A methionine in a loop of the target, shikimate kinase from Balneolaceae, lay among hydrophobic and charged side chains at the site covered by a 64-residue minibinder.

Target sequence: MDIDGEISEVIFLCGFMGAGKTTIGQKLAAELGRPFLDLDDRIVEKAGKPIPEIFEASGEGRFRAIERSALLEVARQFNGVVALGGGSLQNQHLLDHLKCNGLLIFIEAPIPVIIDRISQDANRPLLLDEQGEPKDRDTLKKELKMLYEDRLPLYEQAMITLNIKAGESADQQVKTLINKIRNYVAS

Starting binder: MKKFTKEEIFKILGKAMREKTPETLNKLKAVLKEAKELLESKDEESYKLAFEIFEFIFFYFYGK

Computed backbone of the complex, before any changes:
């Protein structure tokens, strides 16, 4: 891709689970000829155990410390595309740090698109209601809207926003994203 | 009326992702019931805890 020589910085993808960060990130990295990293994989590597086991054994405080350490190391040392975990971008200070060290991109998907994608995965015990039945769509929408509204003030400060449309292929999304990156760099 | 500490909630959620026994499912349902009640109570501290439970569920366990 002829844009590779125009970008020297790490690229961070933020946004909700189900927005397509991993797929878009992998394809973008391939187009740029650069490595791809999922931050959760780095957290697992640093902790030596899966994320559920970190919470079970050591609690949230320890997980947050590992998450922050992994993110800051990646921001300093990694030259590629990084998909951030949904909870990684926690505050203004961290947001400012990422923007000083790389290109922050918000992958914005509408809540209905997110619900459609997460509902395709059967056998997810944490998506059950209090009776043990799959949550209905209105309940999921309410819960996701709550999380969305909390994160949106930070995500909106990203340098680039890619709006995901229902039915749009990942290849089309990456082509759009590359054009947005090219325009951002030229401005 | 709080039934679980925050630490207990996250341990229960973490174990439910690893083990699908009747015991872990029953504890999970109890946590989900508490999260729903916390969200409905509408005070700030209850809302914050409910938010953290749903954040944990959606951001850290779904998709991995």
């Amino acid at each position: 891709m002829d844009i590779d020589g125009e970008i020297s910085e790490v690229i961070f993808l933020c946004g909700f689970m189900g927005a397509g960060k991993t797929t878009i990130g992998q394809k973008l990295a391939a187009e740029l000829g650069r490595p791809f990293l999922d931050l959760d994989d780095r957290i697992v590597e640093k902790a030596g155990k899966p994320i559920p086991e970190i919470f079970e054994a050591s609690g949230e405080g320890r997980f947050r410390a590992i998450e922050r350490s992994a993110l800051l190391e990646v921001a300093r040392q990694f030259n590629g595309v990084v998909a951030l975990g949904g909870g990684s971008l926690q505050n203004q200070h961290l947001l400012d740090h990422l923007k000083c060290n790389g290109l922050l991109i918000f992958i914005e998907a509408p809540i209905p698109v997110i619900i459609d994608r997460i509902s395709q995965d059967a056998n997810r015990p944490l998506l059950l209601d209090e009776q043990g039945e799959p949550k209905d769509r209105d309940t999921l929408k309410k819960e996701l809207k709550m999380l969305y509204e909390d994160r949106l003030p930070l995500y909106e400060q990203a340098m680039i926003t890619l709006n995901i449309k229902a039915g749009e292929s990942a290849d089309q999304q990456v082509k759009t994203l590359i054009n947005k990156i090219r325009n951002y760099v030229a401005s | 009326m709080k039934k679980f500490t925050k630490e207990e909630i996250f341990k229960i959620l973490g174990k439910a992702m690893r083990e699908k026994t009747p015991e872990t499912l029953n504890k999970l349902k109890a946590v989900l019931k508490e999260a729903k009640e916390l969200l409905e109570s509408k005070d700030e501290e209850s809302y914050k805890l409910a938010f953290e439970i749903f954040e944990f569920i959606f951001f850290y366990f779904y998709g991995k």

That methionine, target M17, met F58, F59 and Y62 on the binder's third helix. All structures and binding outcomes here came from computation, and none from experiment. Each trial made substitutions in the template, the best design up to that point.

## Trial 1: Position 62

Y62→F was predicted to be detrimental to binding. The tyrosine had packed against target M17, I118, R124 and L127 and hydrogen-bonded to the backbone of R117 and I118. Phenylalanine kept only R124 and L127, suggesting that the hydroxyl had helped seat the ring. The template stood.

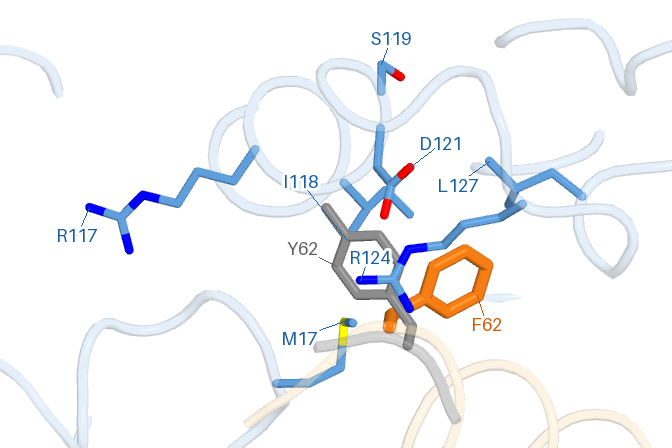
Y62→F, with the old side chain gray, the new one orange, and target residues including R117, I118 and R124 blue. Each close-up shows one of several predicted models, with close polar atoms joined by dashes; the text goes by what most predictions agree on, which may be fewer bonds.

## Trial 2: Position 39

L39→Y, in helix 2, disfavored predicted binding and was dropped. Leucine had only grazed target M146. The variant could not be placed reliably on the target, so no new contacts explained the loss.

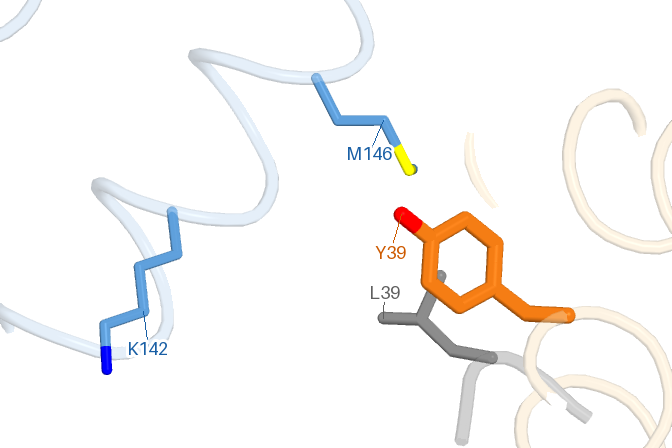
L39→Y beside target K142 and M146.

## Trial 3: Position 51

In the F51→L variant, the modelled interaction was strengthened. This helix 3 position still touched target M146 and D150, while target L147 now met binder F54 instead. Binder F58 also gained a backbone hydrogen bond to target R124. The smaller side chain may have let the helix settle, and the variant became the template.

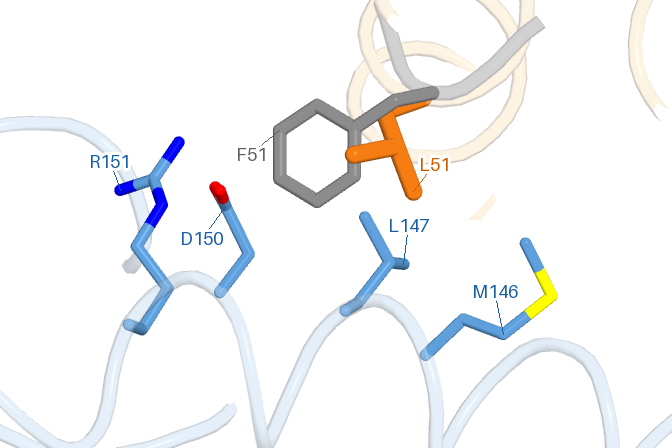
F51→L beside target M146, L147 and D150.

## Trial 4: Aromatics of helix 3

Y47→R + F54→Y + F56→Y + F58→A was expected to weaken binding greatly. Binder F58 had lain among target I118, L127, L140, E143, L144 and L147, whereas alanine reached only target M17. Binder Y54 gained a hydrogen bond to target E143, Y56 kept target F55, and R47 lost target M146. Emptying the hydrophobic pocket was a likely cause, though not isolated. Nothing was kept.

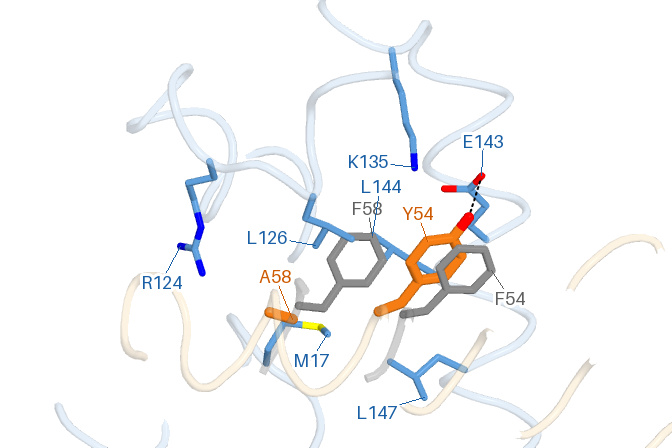
F58→A and F54→Y with target M17, E143, L144 and L147.

## Trial 5: Position 32

For predicted binding, L32→W was strongly detrimental and was discarded. The helix 2 leucine had rested on target loop residues L128, D129 and E130. Tryptophan gave no dependable binding arrangement, perhaps because this template could not accommodate its bulk.

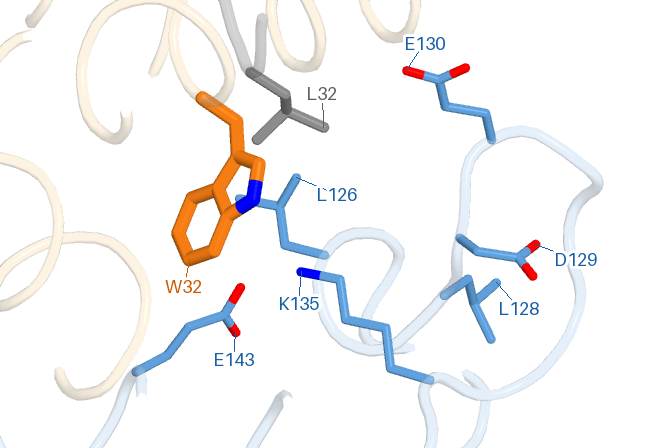
L32→W near target L128, D129, E130 and K135.

## Trial 6: Rings and a charge reversal

F10→W + E52→R + F58→Y + F59→Y favored modelled binding and gave the next template. In helix 1, W10 extended from target F55 to G59 and E60. Binder E52 had sat near the like-charged target E60; arginine formed a salt bridge with target D150, although it approached the positive R64 and R151. Binder Y58 stayed in the pocket and hydrogen-bonded to target E143, while Y59 kept target M17 and G86 but lost F16 and G87. No single substitution could be credited.

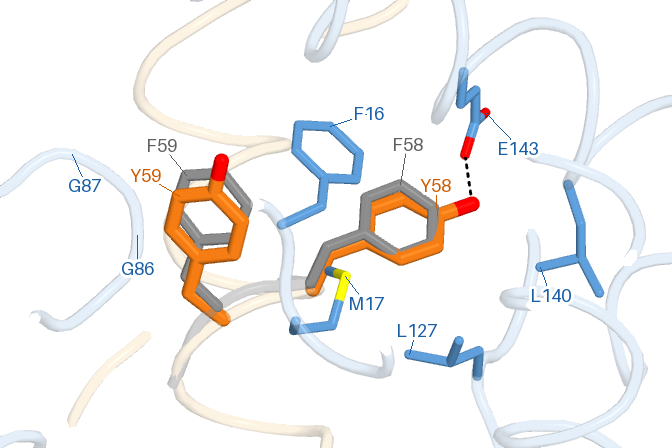
F58→Y and F59→Y with target M17, G86, L140 and E143.

## Trial 7: Along helix 3

With R52→Q + F56→P + F61→L + Y62→F, the predicted interaction was much weakened, and the template was retained. Binder Q52 lost the bridge to target D150, and P56 lost target F55. Binder L61 and F62 still touched the target loop around L126. Proline may also have distorted the helix, since it cannot donate a backbone hydrogen bond.

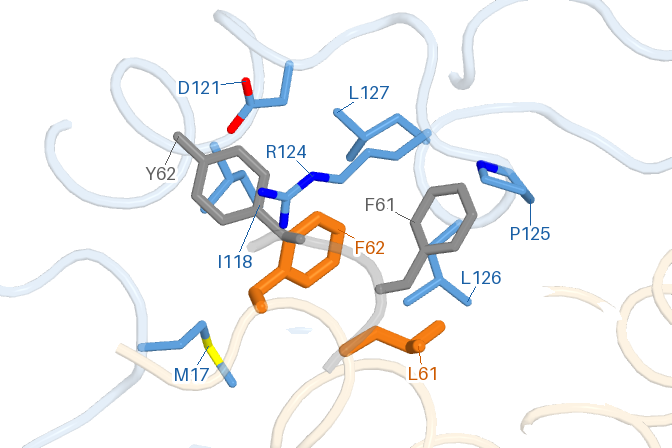
Y62→F and F61→L with target R124, P125, L126 and L127.

## Trial 8: Positions 36, 39 and 58

K36→Q + L39→A + Y58→F was expected to leave binding about as it was. Binder Q36 traded a salt bridge with target E130 for a hydrogen bond to E143, and A39 still touched target M146. Binder F58 lost the tyrosine's bond to target E143 but reached I118. Gains and losses may have cancelled, and the template stayed.

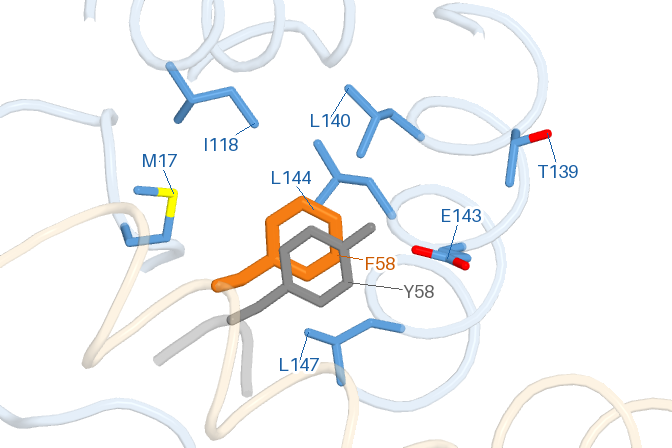
Y58→F among target M17, I118, E143 and L144.

## Trial 9: Positions 17, 18 and 59

The binder substitutions M17→V + R18→F + Y59→R were roughly neutral for predicted binding and were not adopted. Binder R59 formed salt bridges with target D40 and E67 but lay near the positive R64. In helix 1, V17 kept target P52, while F18 gave up the bridge to target E56. New charge pairs thus brought no net gain in this combination.

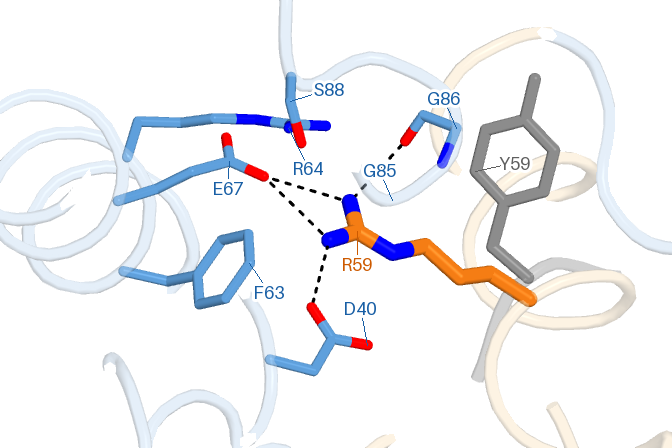
Y59→R with target D40, R64, E67 and G86.

## Trial 10: Positions 10, 44, 56 and 62

W10→L + E44→K + F56→E + Y62→F strongly disfavored computed binding and was set aside. Binder W10 and F56 had both leaned on target F55, Y62 had met target I118, D121 and R124, and E44 had lacked a consistent partner. No trustworthy complex emerged, so the loss of aromatic cover over target F55 remained only a possible explanation.

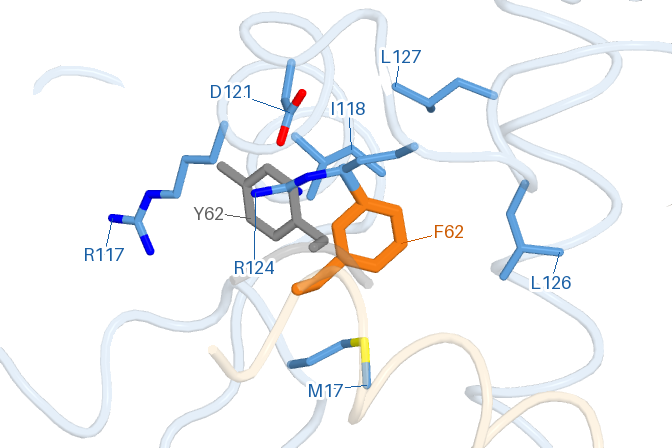
Y62→F near target I118, D121 and R124.

## Trial 11: Positions 33, 54 and 62

In the K33→Q + F54→Y + Y62→D variant, the predicted interaction was essentially preserved. Binder Q33 rested on target E130, and Y54 kept target E143, M146 and L147. Binder D62 lost target I118 and D121 and merely brushed R124. The contacts did not explain why this was tolerated. The template was unchanged.

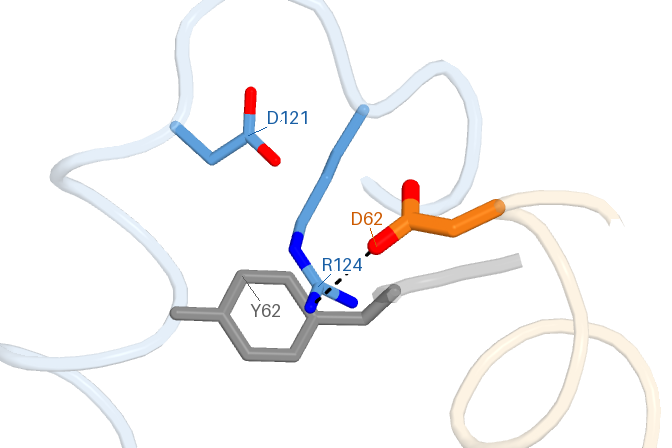
Y62→D near target D121 and R124, with the old binder superimposed on the new pose.

## Trial 12: Across the three helices

M17→A + L32→W + Y62→L was expected to improve binding, and the variant became the template. Binder A17 still touched target P52, and position 32 moved from target E130 to K135. Binder L62 kept target I118 and exchanged the charged D121 and R124 for L126 and L127, natural partners for leucine. Tryptophan at 32 had fared badly alone in trial 5, so its effect apparently depended on the surrounding sequence.

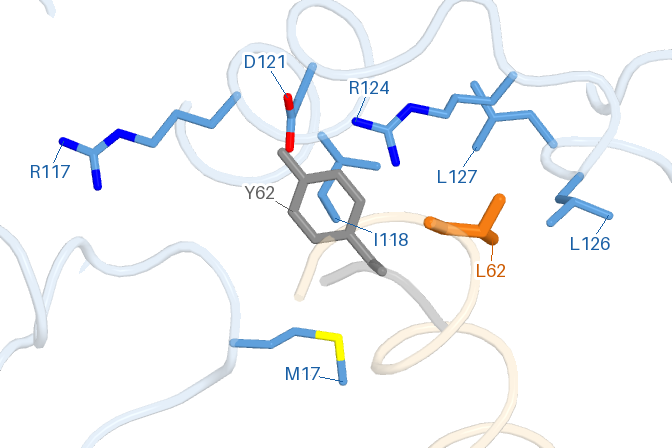
Y62→L with target I118, R124, L126 and L127.

## Trial 13: Positions 14, 58 and 62

For modelled binding, G14→A + Y58→F + L62→Y was highly detrimental and was rejected. In helix 1, A14 pressed on target P52, F55 and E56, which glycine had scarcely reached. Binder F58 lost hydrogen bonds to target K135 and E143, and Y62 exchanged target L126 for R124. Since Y58→F had been tolerated in trial 8, suspicion fell more on the other substitutions.

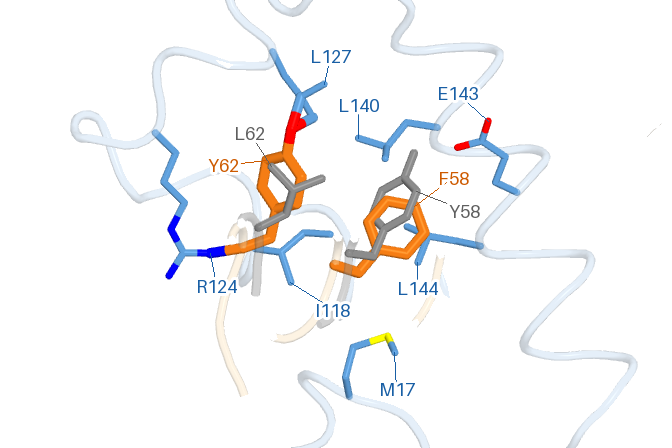
Y58→F and L62→Y with target I118, R124, L127 and E143.

## Trial 14: Alanine at 62

L62→A disfavored predicted binding, so leucine stayed. Alanine lost target I118 and L127 and only skimmed R124 and L126, while binder R52 switched its salt bridge from target D150 to E60. This lone substitution suggested that leucine's hydrophobic reach mattered in this template.

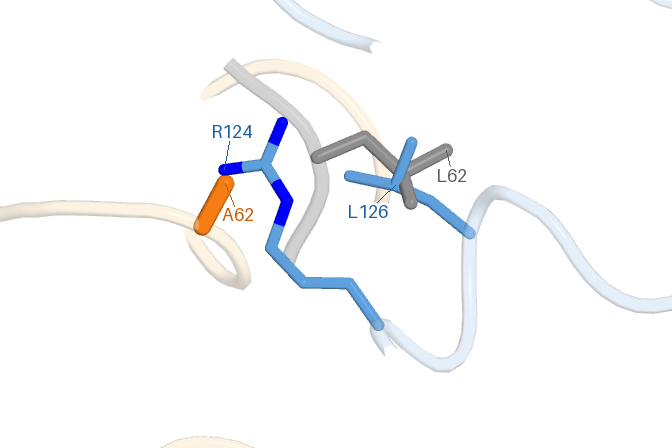
L62→A near target R124 and L126, with the old binder superimposed on the new pose.

## Trial 15: Positions 28, 36 and 58

With L28→A + K36→Q + Y58→F, the computed interaction was about the same, and the template held. Binder position 28 had little contact with the target either way. As in trial 8, Q36 left target E130 and bonded to E143, possibly standing in for the missing hydroxyl, while binder F58 filled the pocket and added target I118.

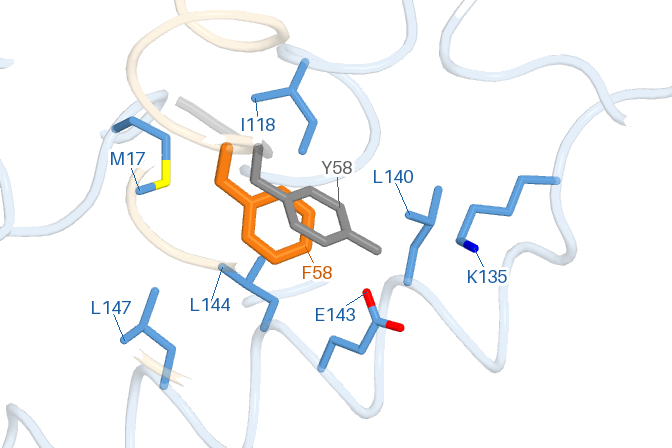
Y58→F with target I118, K135, L140 and E143.

## Trial 16: Position 14

G14→L was expected to weaken binding sharply and was not kept. Glycine had lain just off target P52, F55 and E56, and the leucine variant could not be positioned with confidence. Helix 1 probably passed too close there to accept a side chain comfortably, a reading that also fitted trial 13.

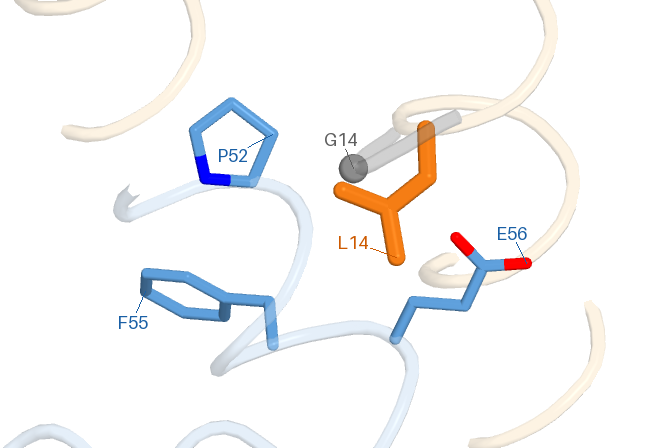
G14→L facing target P52, F55 and E56.

## Trial 17: Positions 36, 54, 55 and 62

K36→Q + F54→W + E55→D + L62→Y was predicted to be very detrimental to binding and was discarded. Binder Q36 lost the bridge to target E130, W54 exchanged target M146 for L144, and D55 kept the bridge to target R151. Binder Y62 left target I118 but hydrogen-bonded to the backbone of R124, L126 and L127. These contacts did not single out a cause.

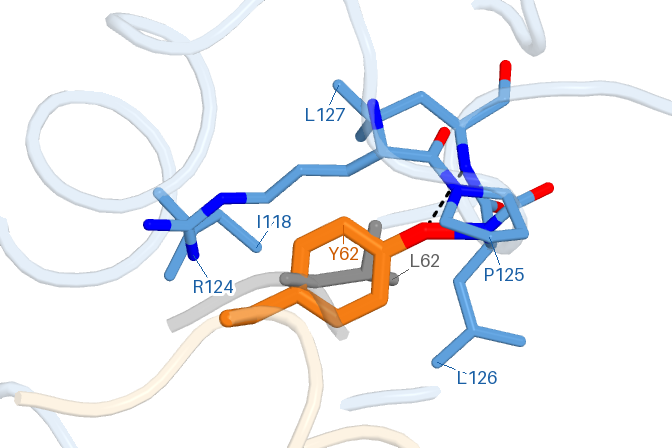
L62→Y with target I118, R124, L126 and L127.

## The resulting design

The best design was that of trial 12, predicted to bind far better than the start. It carried F10→W + M17→A + L32→W + F51→L + E52→R + F58→Y + F59→Y + Y62→L.

Final binder: MKKFTKEEIWKILGKAAREKTPETLNKLKAVWKEAKELLESKDEESYKLALRIFEFIYYYFLGK

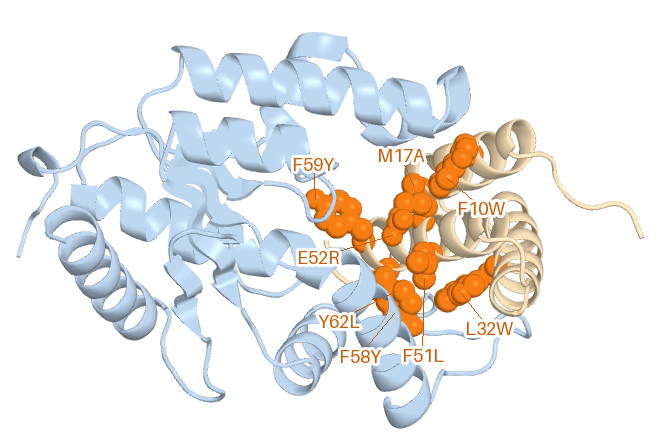
The whole final complex, with the target pale blue, the binder pale orange, and side chains that differ from the start as orange spheres.

The predictions favored an interface carried mainly by binder helix 3. Position 58 suited an aromatic ring, tyrosine or phenylalanine, against target M17, L140 and L144. Leucine was preferred to alanine at 62, facing target I118, L126 and L127, and to phenylalanine at 51, beside target M146. Evidence from combined substitutions supported aromatic residues at binder 10 and 56 over target F55. The best design also paired binder R52 and E55 with target D150 and R151, though neither pair was tested alone.

The predictions favored keeping glycine at binder 14 and avoiding tyrosine at 39 and phenylalanine at 62. They also went against combinations containing alanine at 58, proline or glutamate at 56, or a return to tyrosine at 62. Tryptophan at 32 was accepted only alongside other substitutions.